# Substitutions in an antibody Fv against a DUF302 protein

The target is a DUF302 domain-containing protein from Actinomycetes.

Target sequence: MNLRTRHLQVFGVIDHAAAARTAGLTMLFETVIVFGNPAVGTALMLADPRIGYDLPMRMLVRALPTGGSEIVYRDPMTLASEYDLADVVPVLEKLSSLLLDIADGIR

Starting Fv (heavy chain H: and light chain L:, each numbered sequentially): VH: EVQLQQSGADLVKPGASVKLSCTASGFDFKKISFHWVKQRPEQGLEWIGRINASDGRTKYDPKFQGKATITTDTSSNTAYLQLSSLTSEDTAVYYCASDDLDLLVFVFYWGQGTSVTVSS VL: DIQMTQSPASLSASVGETVTITCRASGNIIGWLAWYQQKQGKSPQLLVYSSSNLADGVPSRFSGSGSGTQYSLKINSLQPEDFGSYYCQHVFNSPWTFGGGTKLEIK

The predicted pose of the binder on its target:
């Protein structure tokens, strides 16, 4: 309730295995989840508009050939070295903490 | 909720240094970002800087670079503000405030403040 | 650096009146603004976060509004316990500056 802007929105899901099947091809499960928070994204883009190329955030979930799965995502803190974000680092810290918790919770 | 307990009042001489403490309880210390704020007598609030308790990363208002140093000690759940080369301009109440890294919004819980008096 | 201009610097009002305090940011802070009440000899206490959300335990006679660069705190039906100082703070980018404060005196 008092955390109303904590919400992360799913903007899209890209199911690569399903797309492969429409082309008559087969591959292991590989799905990209595209997500973010518009207020957080706006803060980052106001700091450096070029970061819009790397937003919204993405997380990959894929099957491993050896069995099991893995989760792949970019640590939002790495964006501070690629864009002029020194003044909004606290936003990246919060995103990094939340993504780590999400990745741990999937397991 | 985070509870912040600050160290007691200090009377110090010009040119000396002082180290103020802010001890957190009731929350995971590594999930806290600590902020320090200055309030001179009969004046407003000035943001000094912040520290991320999980990795020690700091950021300061340029006006306080060289004056203030913010650190943490995870073993004691404590954040510190060190002020160097004290002058009468450093006489103020100093507040610590906490921010929860697990929230996308910035909401601060404040300590009770520490009075520092610099007198010749 | 974003500067916060708060007005008025002081204000006298009677119990039961409605008062409004304003803050203007020198740049867009996208609603990332907090309002604090500080009673004499006490630490600041959060009233409003994210421009319009009341903190827990804050009476509903307080309300925050605004967007972009212009923000307001409104106190309806002023009570004797509402006297003290009020501050805004943006929490958009570093440094996280405060407004100059408003001293509210009740007669």

Every binding outcome here is computed from a predicted structure, and nothing is measured.

## Design 1: L:Ile30Val

L:Ile30Val is predicted to diminish binding. In CDR-L1, isoleucine rests against Thr42, Ala43 and Leu46 on a target helix, whereas valine reaches only Leu46. The shorter side chain probably covers too little of this largely nonpolar patch. The starting Fv remains the parent sequence.

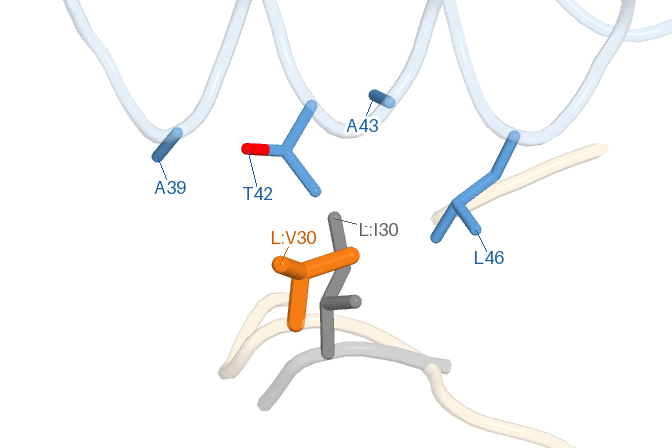
L:Ile30Val beside target Ala39, Thr42, Ala43 and Leu46, with the old side chain gray, the new one orange and target residues blue. The close-ups each come from a single predicted structure, whose polar contacts are dashed; the text follows the consensus of the predictions, so the two can differ.

## Design 2: H:Asp55Phe/H:Leu101Asp

With H:Asp55Phe/H:Leu101Asp, predicted affinity is lower. The CDR-H2 substitution removes a negative charge near target Glu93, but H:Phe55 only grazes target Ser96. In CDR-H3, position 101 makes marginal contact before and after. Its neighbours shift, however: H:Asp102 hydrogen-bonds to target His7 instead of Ser97, and H:Leu103 loses its backbone hydrogen bond to target Lys94. A disturbed loop may outweigh any relief of repulsion, although either substitution could be responsible.

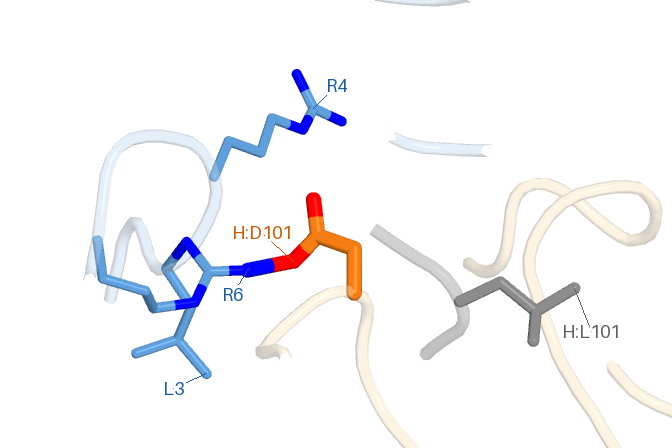
H:Leu101Asp with target Leu3, Arg4 and Arg6, the old binder superimposed on the new pose.

## Design 3: H:Lys59Ile/L:Asn53Tyr

H:Lys59Ile/L:Asn53Tyr is predicted to boost binding. Position 59 in CDR-H2 exchanges a salt bridge with target Asp87 for nonpolar contact with target Pro90, which H:Arg50 stops touching. Position 53 in CDR-L2 has no consistent contact in either form. Covering the proline ring may be worth more than the ion pair, but neither substitution is tested alone. Both enter the parent sequence.

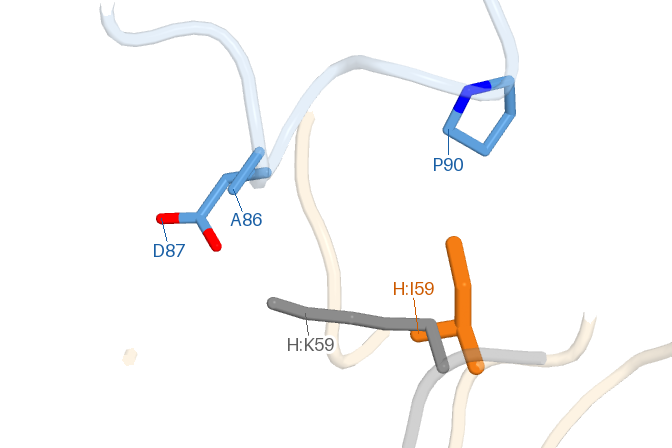
H:Lys59Ile near target Ala86, Asp87 and Pro90.

## Design 4: H:Leu104Gly/L:Ser94Asp

Predicted binding is far weaker with H:Leu104Gly/L:Ser94Asp. In the parent sequence, H:Leu104 of CDR-H3 nestles among target His7, Leu8, Asn37, Val40, Lys94 and Leu98, while L:Ser94 of CDR-L3 shares a main-chain hydrogen bond with target Asp87. The variant cannot be placed reliably, so its contacts are unknown. Losing a hydrophobic anchor and bringing two acids together are both plausible causes.

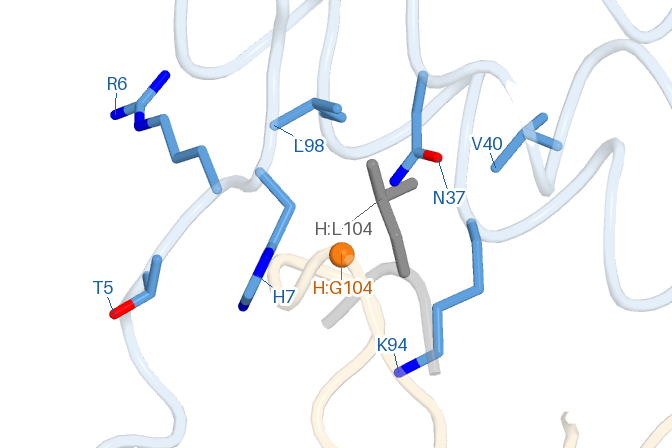
H:Leu104Gly among target residues including His7, Asn37, Val40, Lys94 and Leu98.

## Design 5: H:Leu101Thr

The predicted effect of H:Leu101Thr is negative. Leucine merely brushes target Glu93, Lys94 and Ser97, and threonine only Lys94, yet H:Lys31 and H:Asp102 both lose their hydrogen bonds to target Ser97. Since the H:Asp102 bond also disappears in design 2, leucine may act indirectly by holding CDR-H3 in shape.

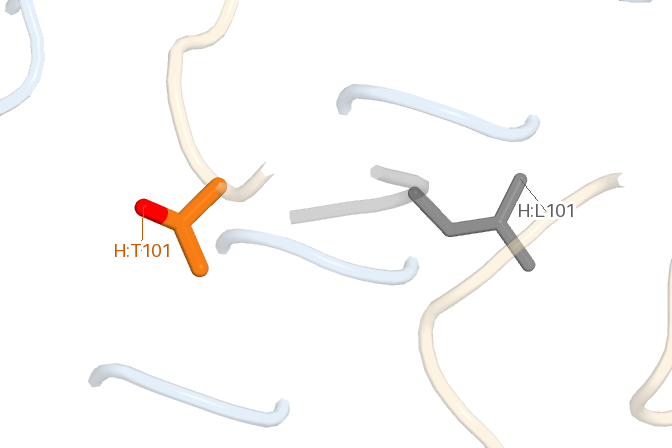
H:Leu101Thr, with the old binder superimposed on the new pose and no target residue near enough to draw.

## Design 6: L:Tyr49Ile

L:Tyr49Ile leaves predicted affinity essentially unchanged. Neither side chain at this framework position engages the target consistently, which probably explains the tolerance. The parent sequence keeps tyrosine.

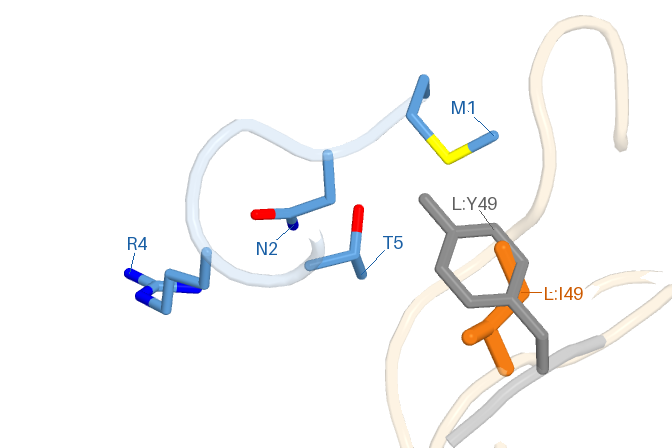
L:Tyr49Ile with target Met1, Asn2, Arg4 and Thr5.

## Design 7: L:Ser94Asp

On its own, L:Ser94Asp is predicted to destabilize the complex severely. No dependable binding arrangement emerges. The serine's main-chain hydrogen bond holds this position next to target Asp87, so a carboxylate here would probably be repelled. This substitution could account for design 4 by itself, leaving the cost of H:Leu104Gly unresolved.

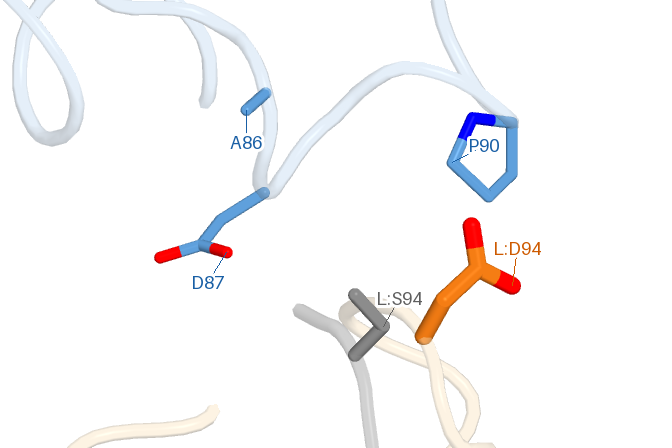
L:Ser94Asp near target Ala86, Asp87 and Pro90.

## Design 8: H:Arg57Ser/H:Leu104Phe

For H:Arg57Ser/H:Leu104Phe, predicted binding is weaker. In CDR-H2, arginine lies against target Met77 and forms a salt bridge with target Glu93, while serine hardly reaches Glu93. H:Phe104 stays in the leucine's site, gaining target Leu95 but losing His7 and Leu8. The missing charge pair, the ring's altered fit, or both may be to blame.

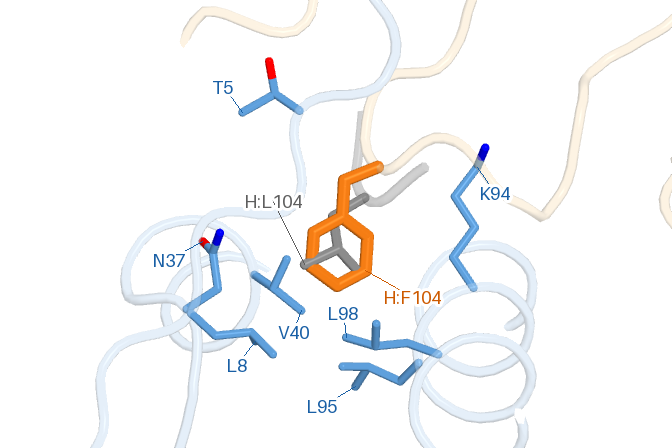
H:Leu104Phe among target Thr5, Leu8, Asn37, Val40, Lys94, Leu95 and Leu98.

## Design 9: H:Asn52Phe/H:Leu103Phe

H:Asn52Phe/H:Leu103Phe has a strongly negative predicted effect. In the parent sequence, H:Asn52 of CDR-H2 touches and hydrogen-bonds to target Glu93, and H:Leu103 has a backbone hydrogen bond with target Lys94. The variant's placement is too uncertain to read contacts from. A phenyl ring cannot replace asparagine's hydrogen bond, which makes position 52 a suspect, though added bulk at 103 may also matter.

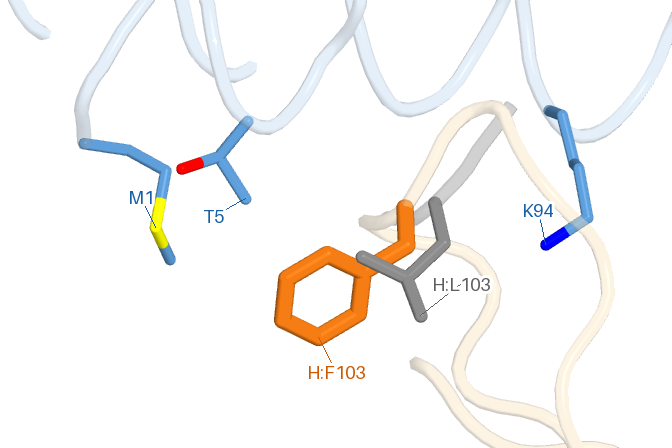
H:Leu103Phe with target Met1, Thr5 and Lys94.

## Design 10: L:Trp96Phe

Predicted affinity is higher with L:Trp96Phe. Both aromatic side chains at this CDR-L3 position sit against target Pro90, so the contacts do not explain the gain. The smaller ring may simply fit better beside the proline. L:Phe96 joins the parent sequence.

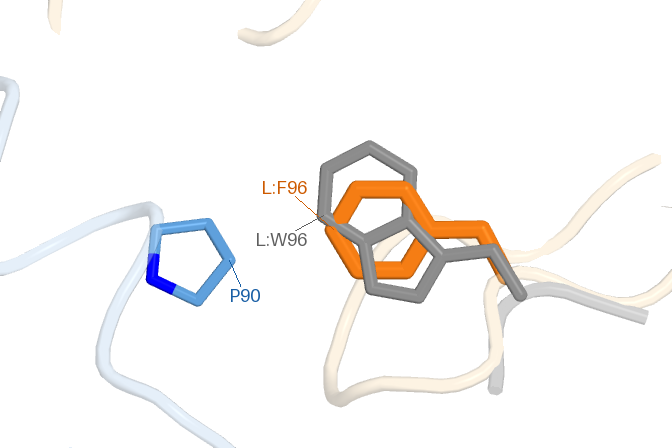
L:Trp96Phe beside target Pro90.

## Design 11: H:Asn52Phe/H:Phe106Asp

H:Asn52Phe/H:Phe106Asp is predicted to diminish binding sharply. H:Phe106 of CDR-H3 ordinarily covers target Pro90, Val91 and Lys94, and the variant yields no trustworthy pose. Aspartate would put a charge against a mostly nonpolar surface, while position 52 again gives up its hydrogen-bonding group for target Glu93. With H:Asn52Phe also present in design 9, the loss cannot be assigned to H:Phe106Asp alone.

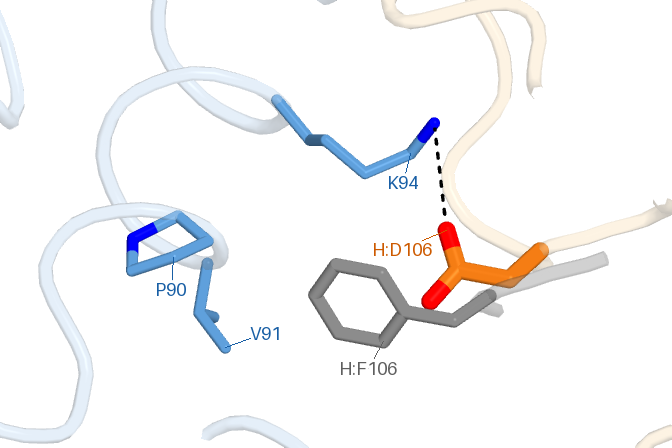
H:Phe106Asp near target Pro90, Val91 and Lys94.

## Design 12: H:Leu103Glu/L:Tyr53Trp

The predicted effect of H:Leu103Glu/L:Tyr53Trp is roughly neutral. H:Glu103 retains the backbone hydrogen bond to target Lys94, although H:Val105 loses its own. L:Trp53, like the tyrosine, finds no lasting partner. A contact made through the backbone may explain why position 103 accepts such different chemistry. Neither substitution is carried forward.

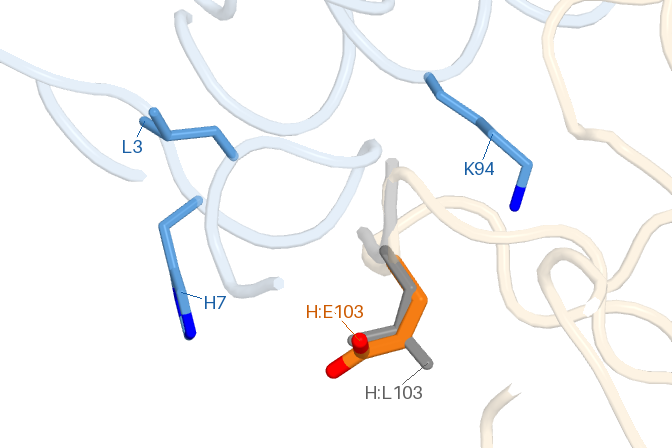
H:Leu103Glu with target Leu3, His7 and Lys94.

## Design 13: H:Leu104Lys

With H:Leu104Lys, predicted affinity is much lower. Leucine in the current parent sequence contacts target Leu8, Asn37, Lys94, Leu95 and Leu98, whereas the lysine variant has no reliable placement. Burying a positive charge among leucines and next to target Lys94 is probably too costly.

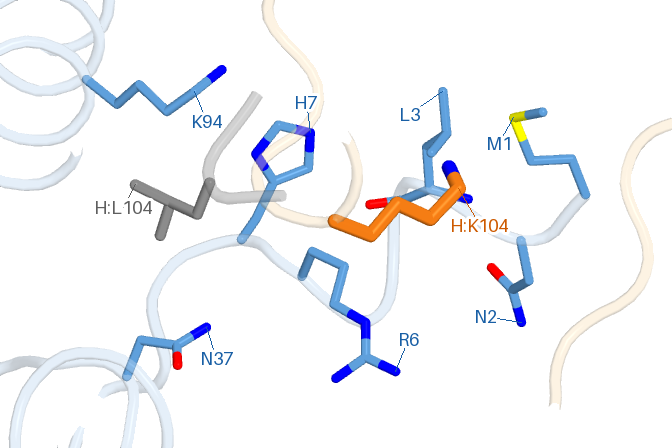
H:Leu104Lys superimposed on the earlier design's pose, with target residues including Arg6, His7, Asn37 and Lys94.

## Design 14: H:Leu104Ile/L:Tyr53Trp

H:Leu104Ile/L:Tyr53Trp is predicted to destabilize the complex. Isoleucine keeps target Lys94 and Leu95 but trades Leu8, Asn37 and Leu98 for His7 and Val40. L:Trp53 now leans on target Arg6. Because the tryptophan is tolerated in design 12, isoleucine's branching near the backbone is the likelier cause, though it is not isolated.

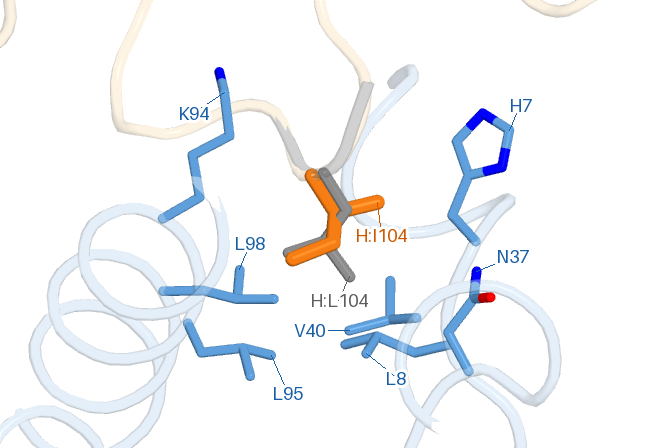
H:Leu104Ile among target His7, Leu8, Asn37, Val40, Lys94, Leu95 and Leu98.

## Design 15: H:Asp102Leu/H:Leu104Trp

Predicted binding is much weaker for H:Asp102Leu/H:Leu104Trp. H:Leu102 touches target Ser97 and Asp101 without the former charge repulsion, but the hydrogen bonds to Ser97 from this position and from H:Lys31 vanish. H:Trp104 picks up target Thr5, Gly36 and Val40 while leaving Lys94 and Leu95. Both substitutions may loosen the hold on the target helix bearing Lys94 and Ser97.

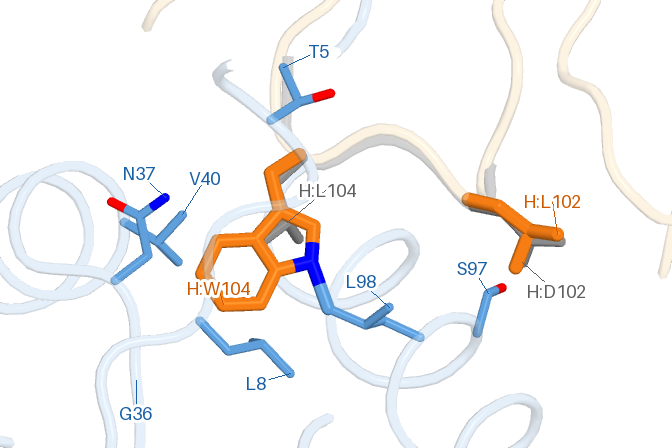
H:Asp102Leu/H:Leu104Trp with target Thr5, Leu8, Gly36, Asn37, Val40, Ser97 and Leu98.

## Resulting sequence

The best overall is design 10, which carries H:Lys59Ile/L:Asn53Tyr/L:Trp96Phe. Its predicted binding is far stronger than that of the starting Fv, with moderate confidence in the modelled interface.

Final Fv: VH: EVQLQQSGADLVKPGASVKLSCTASGFDFKKISFHWVKQRPEQGLEWIGRINASDGRTIYDPKFQGKATITTDTSSNTAYLQLSSLTSEDTAVYYCASDDLDLLVFVFYWGQGTSVTVSS VL: DIQMTQSPASLSASVGETVTITCRASGNIIGWLAWYQQKQGKSPQLLVYSSSYLADGVPSRFSGSGSGTQYSLKINSLQPEDFGSYYCQHVFNSPFTFGGGTKLEIK

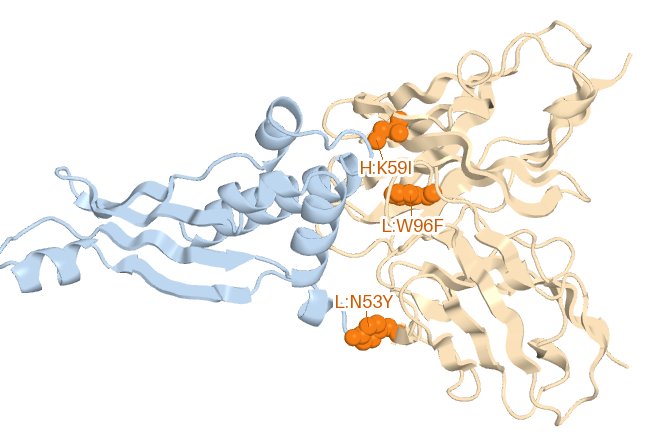
The whole final complex, with the target pale blue, the binder pale orange and the side chains of H:Lys59Ile/L:Asn53Tyr/L:Trp96Phe as orange spheres.

## What the predictions favor

The predictions favor nonpolar side chains of well-matched size. H:Leu104 suits the site lined by target Leu8, Leu95 and Leu98. Every design replacing it fares worse, although only lysine is tested alone. Target Pro90 is best served by H:Ile59, H:Phe106 and L:Phe96, and the patch at target Ala43 and Leu46 by L:Ile30, alongside the unvaried L:Trp32 and L:Phe92.

The favored design also matches the target's polar groups. H:Arg50, H:Asn52 and H:Arg57 offer positive charges or hydrogen bonds to target Glu93. H:Asp99 and the CDR-H3 backbone hold target Lys94. H:Lys31 and H:Asp102 hydrogen-bond to target Ser97, apparently supported by H:Leu101, and the lysine also pairs with target Asp101.

The clearest things to avoid are an acid replacing L:Ser94 and a positive charge replacing H:Leu104. The predictions also disfavor shortening L:Ile30, making H:Leu101 polar and, judging only from paired substitutions, removing the partners of target Glu93.